The target is the FDX-ACB domain of mitochondrial phenylalanine–tRNA ligase from Dictyostelium discoideum.

Target sequence: SKYPSCFKDVSFWLEDEENFHENKFYEFVRESCGDLVERVDLVDNFTNKKLNKTSHCYRIYYRSMDRNLTNEEIDILQFNLREKLENHLSVKLR

Starting antibody Fv, numbered sequentially along each chain: VH: EVQLVESGGVLVKPGGSLKLSCAASGFTFSDYAMSWVRQTPEKRLEWVATILPSGRATYYTDDVKGRFTVSRDNARNNLFLQMSHLRSEDTGIYYCSREDDDMAIEFWGRGTTLTVSS VL: DIQMTQSPTSLSVSVGETVTITCRISENLNVDVAWYQQKEGKSPQLLVYANNILADGVPSRFSGSGSGTQYSLKINSLQSEDFGNYYCQHAYEFIYTFGGGTKVEIK

In silico complex, binder last:
């Protein structure tokens, strides 16, 4: 695409580590945002030993093949994704 | 005991550069996101920057983007804030802070004072 | 741009009175809100996190509540050591926002 990409991050605690898989998150993002998602990277993965909880942070790169995406459009996509995330994947947003 | 000790705050002229440091002890530093929060002379608290445990993801308030860089050295338990193009509006007490669950700040350092003035 | 409006800006109250401080968030995000106390010359200290959970060592006369766009900190039977500045805070999408602060003075 000739149009620039931008990214937004989302971070969450895993509530069910045994059943969580990164591919489920990638599938969720694709289902939520469609062909506007260029790439999803895991950018941070750490375990808080005091709480015995694992956190993942993903970076979602958005790009359109036929127009510039506005900040407002990306904010709406990200908001809708965050609204559904905790129930869909059994995670707690950070 | 968790301790956060900031250093490096001084008087700097506008346009100048400065690096703040925070030495952390009493916890596994690499398990926590860390932040810089500043307090203005008017006593307002303003978040400045956050860095995630691995150091790969950083976030900044809009008015410091392009001028400030947060970084960490997990081997030496240090957090840094590199500042450039300082303005009088950057004057304040800079706190090193450790984020805990739900992005609340349980531990604050004692602060280091930066004054940007002619 | 998400704004967090804290009220009142200041209070002058007597020991034993009940005080309520309110923060409003400009959008209905139903986020977790934290509250801090800062005494003169000291760093802020966490009082309440996750809207209504007291931090370790905080007296039970402090309580937090709220959801949606409005959140409150309540101090029952205020004591002389409670004077100082109070701040609310939330985070959304890696952006931290503090309220403007409330100065509580003992009459």
């Amino acid at each position: 695409s000739k149009y620039p990409s931008c990214f937004k991050d989302v971070s969450f605690w895993l509530e069910d580590e045994e059943n969580f898989h990164e591919n489920k998150f990638y599938e969720f993002v694709r289902e939520s945002c469609g062909d506007l998602v260029e790439r999803v990277d895991l950018v941070d993965n750490f375990t808080n030993k005091k709480l015995n909880k694992t956190s993942h942070c993903y970076r979602i790169y958005y790009r359109s093949m036929d127009r510039n995406l506005t900040n407002e459009e990306i904010d709406i996509l990200q908001f809708n994704l965050r609204e559904k995330l905790e129930n869909h994947l059994s995670v707690k947003l950070r | 005991e968790v301790q956060l000790v900031e250093s490096g705050g001084v008087l700097v002229k506008p346009g100048g550069s400065l690096k703040l440091s925070c030495a952390a002890s009493g916890f596994t530093f690499s398990d926590y996101a860390m932040s810089w929060v500043r307090q203005t002379p008017e006593k307002r608290l303003e978040w400045v920057a956050t860095i995630l445990p691995s150091g790969r993801a950083t976030y900044y308030t809009d008015d410091v983007k392009g001028r400030f860089t947060v970084s960490r050295d997990n081997a030496r338990n240090n957090l840094f804030l590199q500042m450039s193009h300082l303005r009088s509006e950057d004057t304040g007490i800079y706190y090193c802070s450790r984020e805990d669950d739900d992005m609340a700040i349980e531990f604050w350092g004692r602060g280091t004072t930066l004054t940007v003035s002619s | 741009d998400i704004q967090m409006t804290q009220s009142p800006t200041s209070l002058s109250v007597s020991v034993g009175e009940t005080v309520t401080i309110t923060c409003r968030i400009s959008e209905n995000l139903n986020v977790d809100v934290a509250w801090y106390q800062q005494k003169e010359g000291k760093s802020p200290q966490l009082l309440v996190y996750a809207n209504n959970i007291l931090a370790d060592g905080v007296p039970s006369r402090f309580s937090g509540s709220g959801s949606g766009t409005q959140y409150s900190l309540k101090i029952n039977s205020l004591q002389s050591e409670d004077f100082g500045n109070y701040y609310c805070q939330h985070a959304y999408e890696f952006i931290y926002t503090f309220g403007g602060g409330t100065k509580v003075e003992i009459k």

All structures and effects on binding described here are computed, and none has been tested by experiment.

The first trial combines heavy-chain Asp31Gly/Ser54Asn with light-chain Tyr92Arg and is predicted to be deleterious. In the starting design, CDR-H2 Ser54 hydrogen-bonds to target Asp44 through both backbone and side chain, while Asp31 and Tyr92 only graze the target, near Phe46 and Arg82 respectively. The variant cannot be placed reliably. Asparagine may fit the Asp44 site poorly, or the new arginine may repel target Arg82, but the mutations cannot be judged separately.

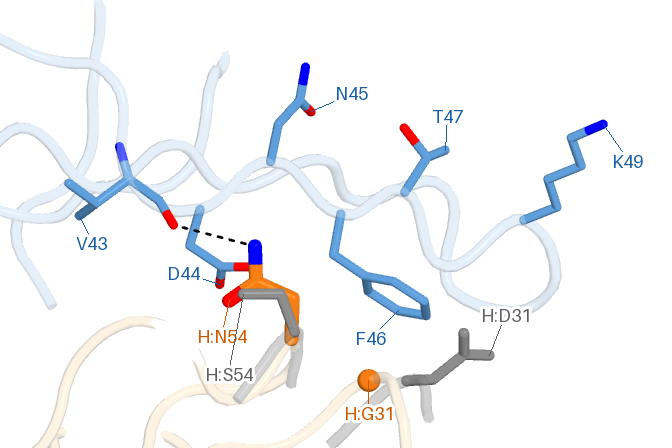
Heavy-chain Ser54Asn and Asp31Gly near target Asp44 and Phe46, with old side chains gray, new ones orange and target residues blue. Here and below, any dashes link polar atoms that lie close in one sampled model; a bond that most other predictions lack is treated as absent in the text.

Heavy-chain Asp100Asn with light-chain Asn52Asp/Ile95Arg is expected to hurt. Asp100, in CDR-H3, loses its faint contact with target Lys50 and Leu51, and neither light-chain position engages the target before or after. Elsewhere, heavy-chain Asp101 trades target Leu51 for Trp13, and light-chain Glu93 gains contacts with target Lys8 and Gln78. Heavy-chain Ser54 loses its backbone hydrogen bond to target Asp44, so the cost may be indirect.

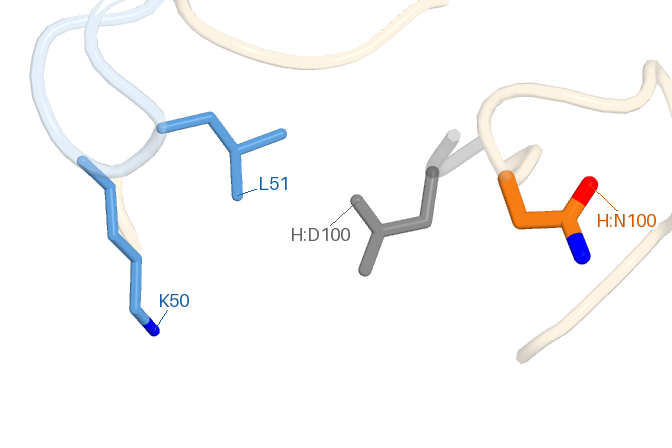
Heavy-chain Asp100Asn beside target Lys50 and Leu51.

With light-chain Glu93Lys alone, the modelled interaction gets weaker. The CDR-L3 glutamate rests against Arg82 on a target helix, and the lysine variant has no dependable binding mode. Reversing the charge next to an arginine plausibly turns attraction into repulsion, so the starting design remains the incumbent.

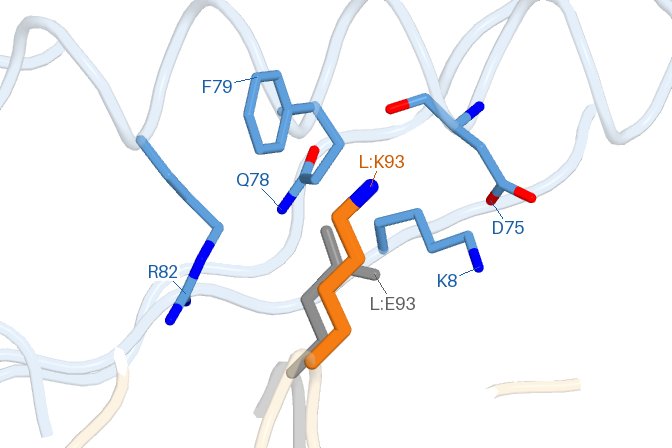
Light-chain Glu93Lys, laid onto the earlier design's pose, near target Lys8, Gln78 and Arg82.

Heavy-chain Asp102Glu is predicted to be neutral and is not kept. The CDR-H3 aspartate forms a salt bridge with target Lys92, whereas the longer glutamate finds no lasting partner. That the bridge can go at no apparent cost suggests it contributes little, as is common for ion pairs exposed to solvent.

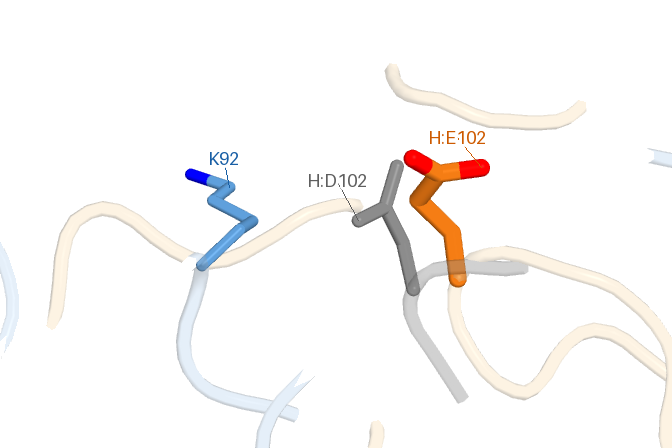
Heavy-chain Asp102Glu beside target Lys92.

Next, heavy-chain Arg56Tyr/Tyr59Asn with light-chain Tyr92Gln proves far inferior by the score. In the incumbent's CDR-H2, Arg56 lies against target Val43, and Tyr59 both leans on target Asp9 and hydrogen-bonds to it. Light-chain Tyr92 makes only glancing contact. The variant yields no trustworthy complex. Asparagine is much shorter than tyrosine and may fail to reach Asp9, although this trial does not isolate it.

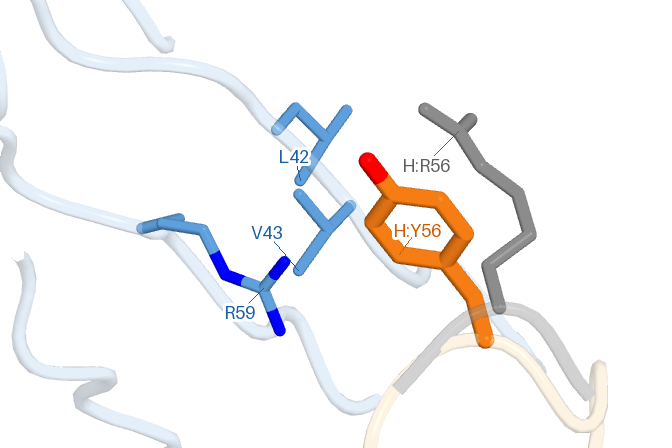
Heavy-chain Arg56Tyr near target Leu42, Val43 and Arg59.

Heavy-chain Pro53Tyr with light-chain Ile53Lys/Tyr92Gln is predicted to be beneficial, and the variant becomes the incumbent. In CDR-H2, tyrosine keeps the contact that proline made with target Phe46 and adds a hydrogen bond to target Arg94, a combination that suits an aromatic ring with a polar tip. In CDR-L3, Gln92 settles against target Arg82, which Tyr92 only brushed. Light-chain position 53 stays clear of the target.

The pose also shifts. Heavy-chain Asp31 closes in on target Phe46, and light-chain Glu93 gains contact with target Val10 and a hydrogen bond to the backbone of target Ser11, while light-chain Phe94 leaves Ser11. The credit belongs to the set, though the presence of Gln92 here suggests that the preceding trial suffered from its heavy-chain mutations.

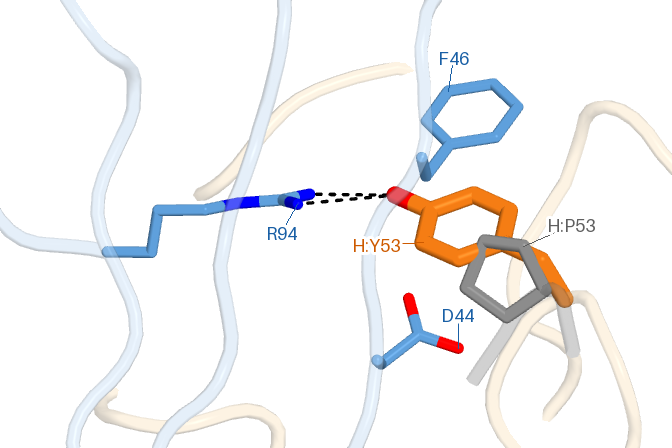
Heavy-chain Pro53Tyr among target Asp44, Phe46 and Arg94.

Light-chain Asn52Asp, now on its own, is inferior to the new incumbent by the score. Neither side chain at this CDR-L2 position holds a contact with the target, yet light-chain Glu93 loses a hydrogen bond to target Ser11. The contacts do not explain how the effect travels that far.

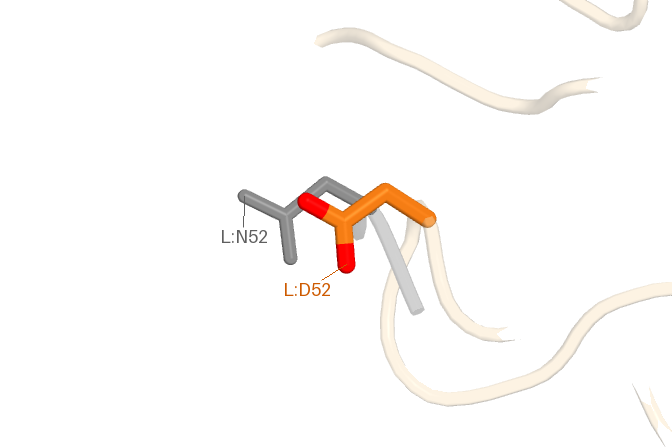
Light-chain Asn52Asp, with no target residue close enough to be drawn.

Light-chain Gln92Glu/Glu93Phe/Phe94His is expected to hurt severely. In the incumbent's CDR-L3, Gln92 meets target Arg82 and Phe94 meets target Arg94. Between them, Glu93 lies along target Val10 and Ser11, hydrogen-bonds to Ser11, forms a salt bridge with Arg82 and pairs its backbone with that of Arg94. After the mutations, the antibody's position on the target is uncertain. Phenylalanine can reproduce none of the glutamate's polar side-chain bonds, a likely contributor among the simultaneous changes.

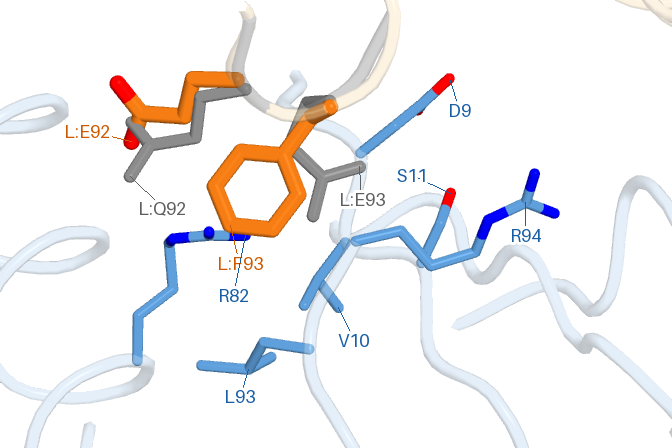
Light-chain Glu93Phe and Gln92Glu, laid onto the earlier design's pose, near target Val10, Ser11, Arg82 and Arg94.

The modelled interaction gets stronger with heavy-chain Met103Asp, which is carried forward. This CDR-H3 methionine touched target Arg94 in the starting design but has no stable contact in the incumbent. Aspartate forms a salt bridge with that arginine, and giving a nearby positive charge a partner is the probable source of the gain. Heavy-chain Asp101 also acquires a backbone hydrogen bond to target Trp13. Light-chain Phe94 returns to target Ser11, while light-chain Glu93 sits less snugly against target Arg82.

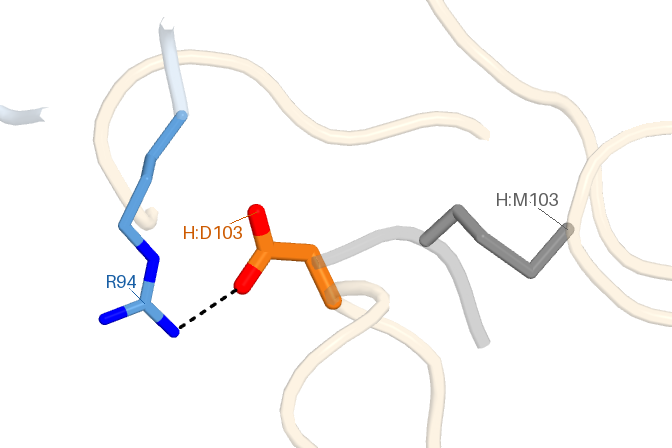
Heavy-chain Met103Asp beside target Arg94.

Heavy-chain Asp31Leu/Leu52Ile/Tyr53Trp is predicted to be strongly deleterious. Asp31 and Tyr53 both touch target Phe46, Tyr53 hydrogen-bonds to target Arg94, and Leu52 rests on target Asp44 and Cys57. No credible arrangement emerges for the variant. Tryptophan adds bulk and lacks the hydroxyl, while isoleucine branches closer to the backbone than leucine, so either could spoil the fit. Making this patch more hydrophobic is evidently not enough.

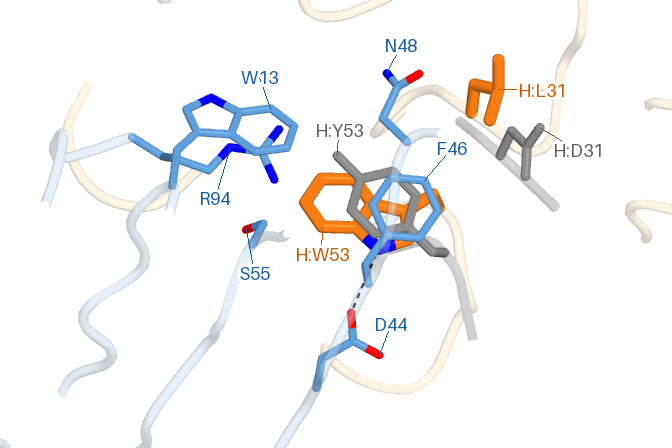
Heavy-chain Tyr53Trp and Asp31Leu near target Asp44, Phe46 and Arg94.

Heavy-chain Glu99Ile is expected to help, and it joins the incumbent. Position 99, near the base of CDR-H3, makes no persistent target contact with either side chain. Light-chain Glu93 gains a hydrogen bond to the backbone of target Val10, and heavy-chain Asp101 loses one to target Asn48. Removing a charge from a very acidic loop may alter how it sits, but the contacts offer no direct explanation.

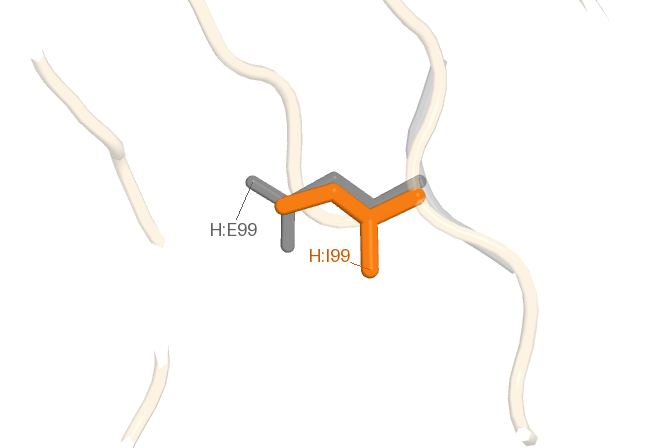
Heavy-chain Glu99Ile, with no target residue near enough to be shown.

For heavy-chain Leu52Pro/Arg56Met with light-chain Gln92Asn, the modelled interaction gets weaker. Each position loosens its hold. Pro52 only skims target Asp44 and no longer reaches Cys57, Met56 hardly meets target Val43, and Asn92 just brushes target Arg82 and Arg94. Proline and asparagine may be too short to fill the space that leucine and glutamine occupied, though their shares of the loss are unknown.

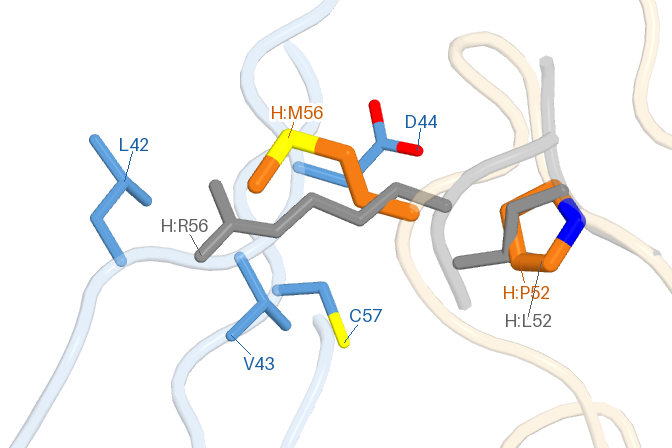
Heavy-chain Arg56Met and Leu52Pro beside target Val43, Asp44 and Cys57.

Light-chain Glu93Leu is predicted to be deleterious. Leucine preserves the packing along target Asp9, Val10 and Ser11, as well as the backbone pairing with target Arg94. It gives up the hydrogen bonds to Val10 and Ser11 and the salt bridge to target Arg82. Since so much else survives, this is good evidence that the carboxylate itself matters. Its bonds appear to outweigh any repulsion from the nearby Asp9, and the earlier lysine result fits the same reading.

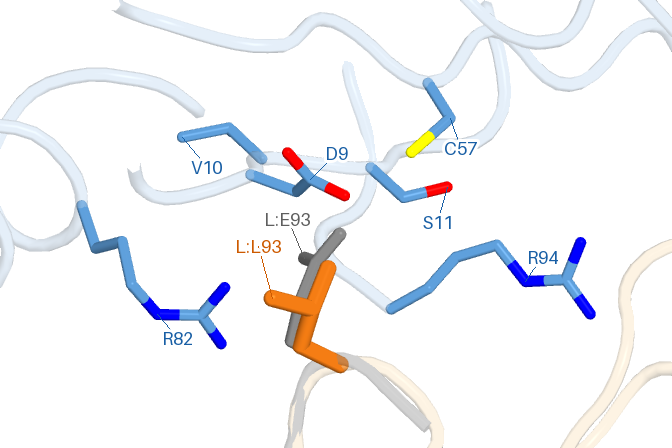
Light-chain Glu93Leu among target Asp9, Val10, Ser11, Arg82 and Arg94.

Heavy-chain Leu52Phe/Tyr53Phe with light-chain Glu93Phe makes the modelled interaction much weaker. The mutations remove the Glu93 carboxylate and the Tyr53 hydroxyl, the natural partners for target Arg82 and Arg94, and put a ring where Leu52 fits against target Asp44 and Cys57. The resulting complex is too uncertain for its contacts to be read. Losing the glutamate probably contributes, but the size of the drop cannot be assigned to it alone.

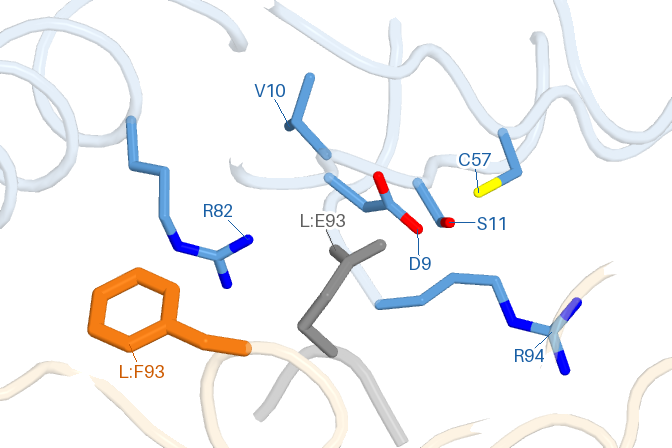
Light-chain Glu93Phe, laid onto the earlier design's pose, near target Val10, Ser11, Arg82 and Arg94.

Taken singly, heavy-chain Asp100Asn is level with the incumbent by the score and is not adopted. Aspartate and asparagine both make only marginal contact with target Arg94. The charge at this position seems dispensable in the current pose, where heavy-chain Asp103 already pairs with that arginine.

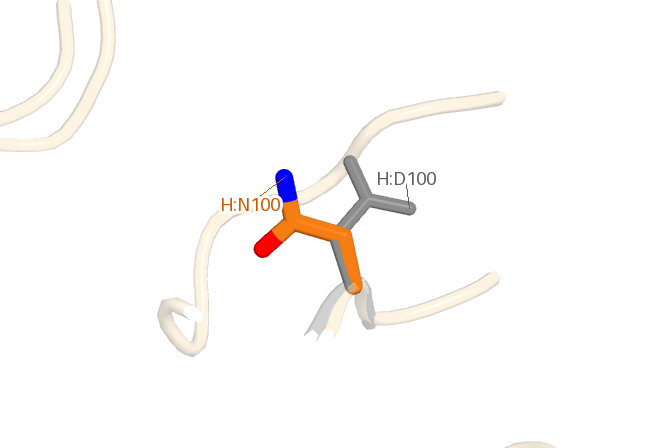
Heavy-chain Asp100Asn, with no target residue within drawing range.

Heavy-chain Tyr53Pro/Asp100Asn with light-chain Gln92Tyr is expected to hurt greatly. Proline still touches target Phe46 but cannot hydrogen-bond to target Arg94, and Tyr92 has only a slight hold on target Arg82. Light-chain Glu93 also loses its packing on target Asp9 and Val10 and its bond to the Val10 backbone. Because Asp100Asn is neutral by itself, the loss most likely comes from the two reversions. This supports keeping Tyr53 and Gln92 without showing which matters more.

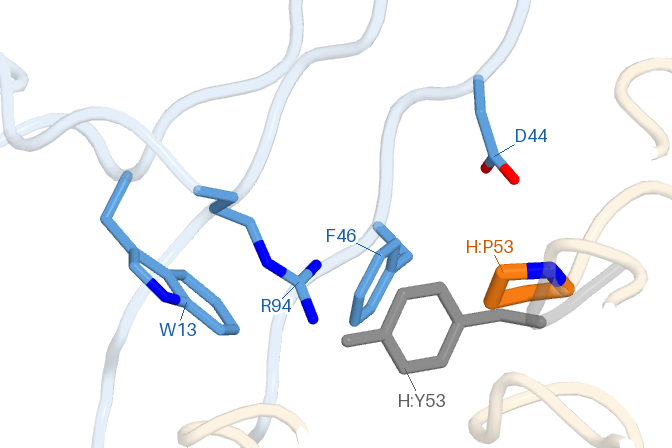
Heavy-chain Tyr53Pro near target Asp44, Phe46 and Arg94.

Heavy-chain Arg56Met alone is predicted to be neutral, leaving the incumbent unchanged. Methionine makes less contact with target Val43 than arginine does, so this contact appears to count for little. The earlier loss with Met56 therefore more likely arises from heavy-chain Leu52Pro, light-chain Gln92Asn or both.

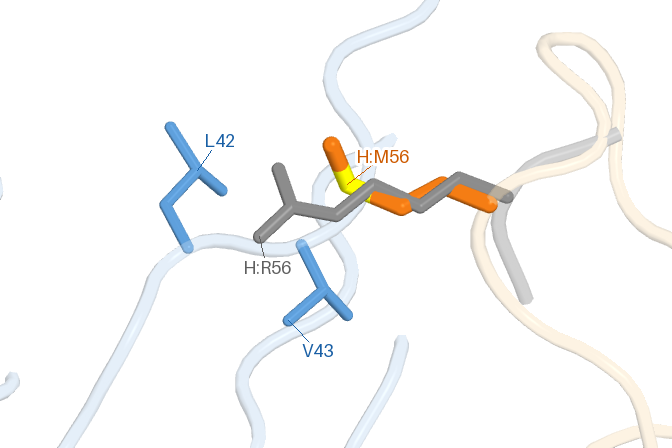
Heavy-chain Arg56Met beside target Leu42 and Val43.

The best design carries heavy-chain Pro53Tyr/Glu99Ile/Met103Asp and light-chain Ile53Lys/Tyr92Gln. It is far superior to the starting design by the score, and its interface is modelled with confidence.

Final sequence: VH: EVQLVESGGVLVKPGGSLKLSCAASGFTFSDYAMSWVRQTPEKRLEWVATILYSGRATYYTDDVKGRFTVSRDNARNNLFLQMSHLRSEDTGIYYCSRIDDDDAIEFWGRGTTLTVSS VL: DIQMTQSPTSLSVSVGETVTITCRISENLNVDVAWYQQKEGKSPQLLVYANNKLADGVPSRFSGSGSGTQYSLKINSLQSEDFGNYYCQHAQEFIYTFGGGTKVEIK

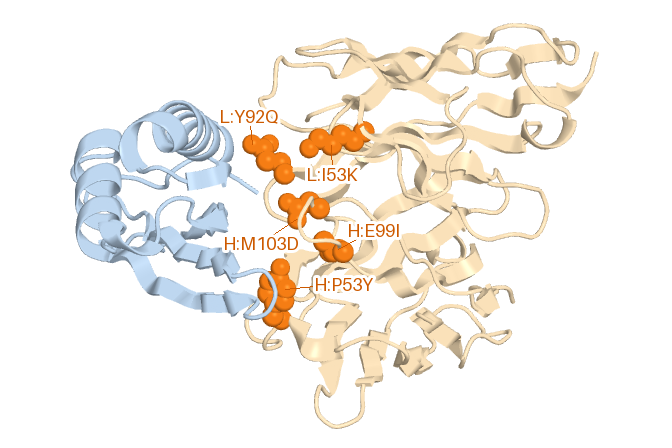
The whole final complex, with the target pale blue, the binder pale orange and side chains that differ from the start shown as orange spheres.

The predictions favor a binder that gives target Arg82 and Arg94 acidic or polar partners and hydrogen-bonds to the strand at Asp9 to Ser11. The best-supported choices are glutamate at light-chain 93, which links that strand to Arg82, and aspartate at heavy-chain 103, which pairs with Arg94. Tyrosine at heavy-chain 53, spanning target Phe46 and Arg94, and glutamine at light-chain 92, against Arg82, are favored as a pair. Isoleucine is preferred to glutamate at heavy-chain 99, for reasons that remain unclear.

Other contacts are worth preserving, though none is tested in isolation. In the heavy chain, Leu52 and Ser54 supply an aliphatic side chain and a small hydrogen-bond donor at target Asp44, Tyr59 reaches target Asp9, Asp31 meets target Phe46, and Asp101 engages target Trp13 and Lys53. Light-chain Phe94 sets an aromatic ring against target Ser11 and Arg94. There appears to be room for methionine at heavy-chain 56, asparagine at 100 and, in the starting pose, glutamate at 102.

The predictions argue against a basic or hydrophobic residue at light-chain 93, aspartate at light-chain 52, and combinations that reshape heavy-chain Leu52 or strip the polar groups facing the target's Arg82 and Arg94.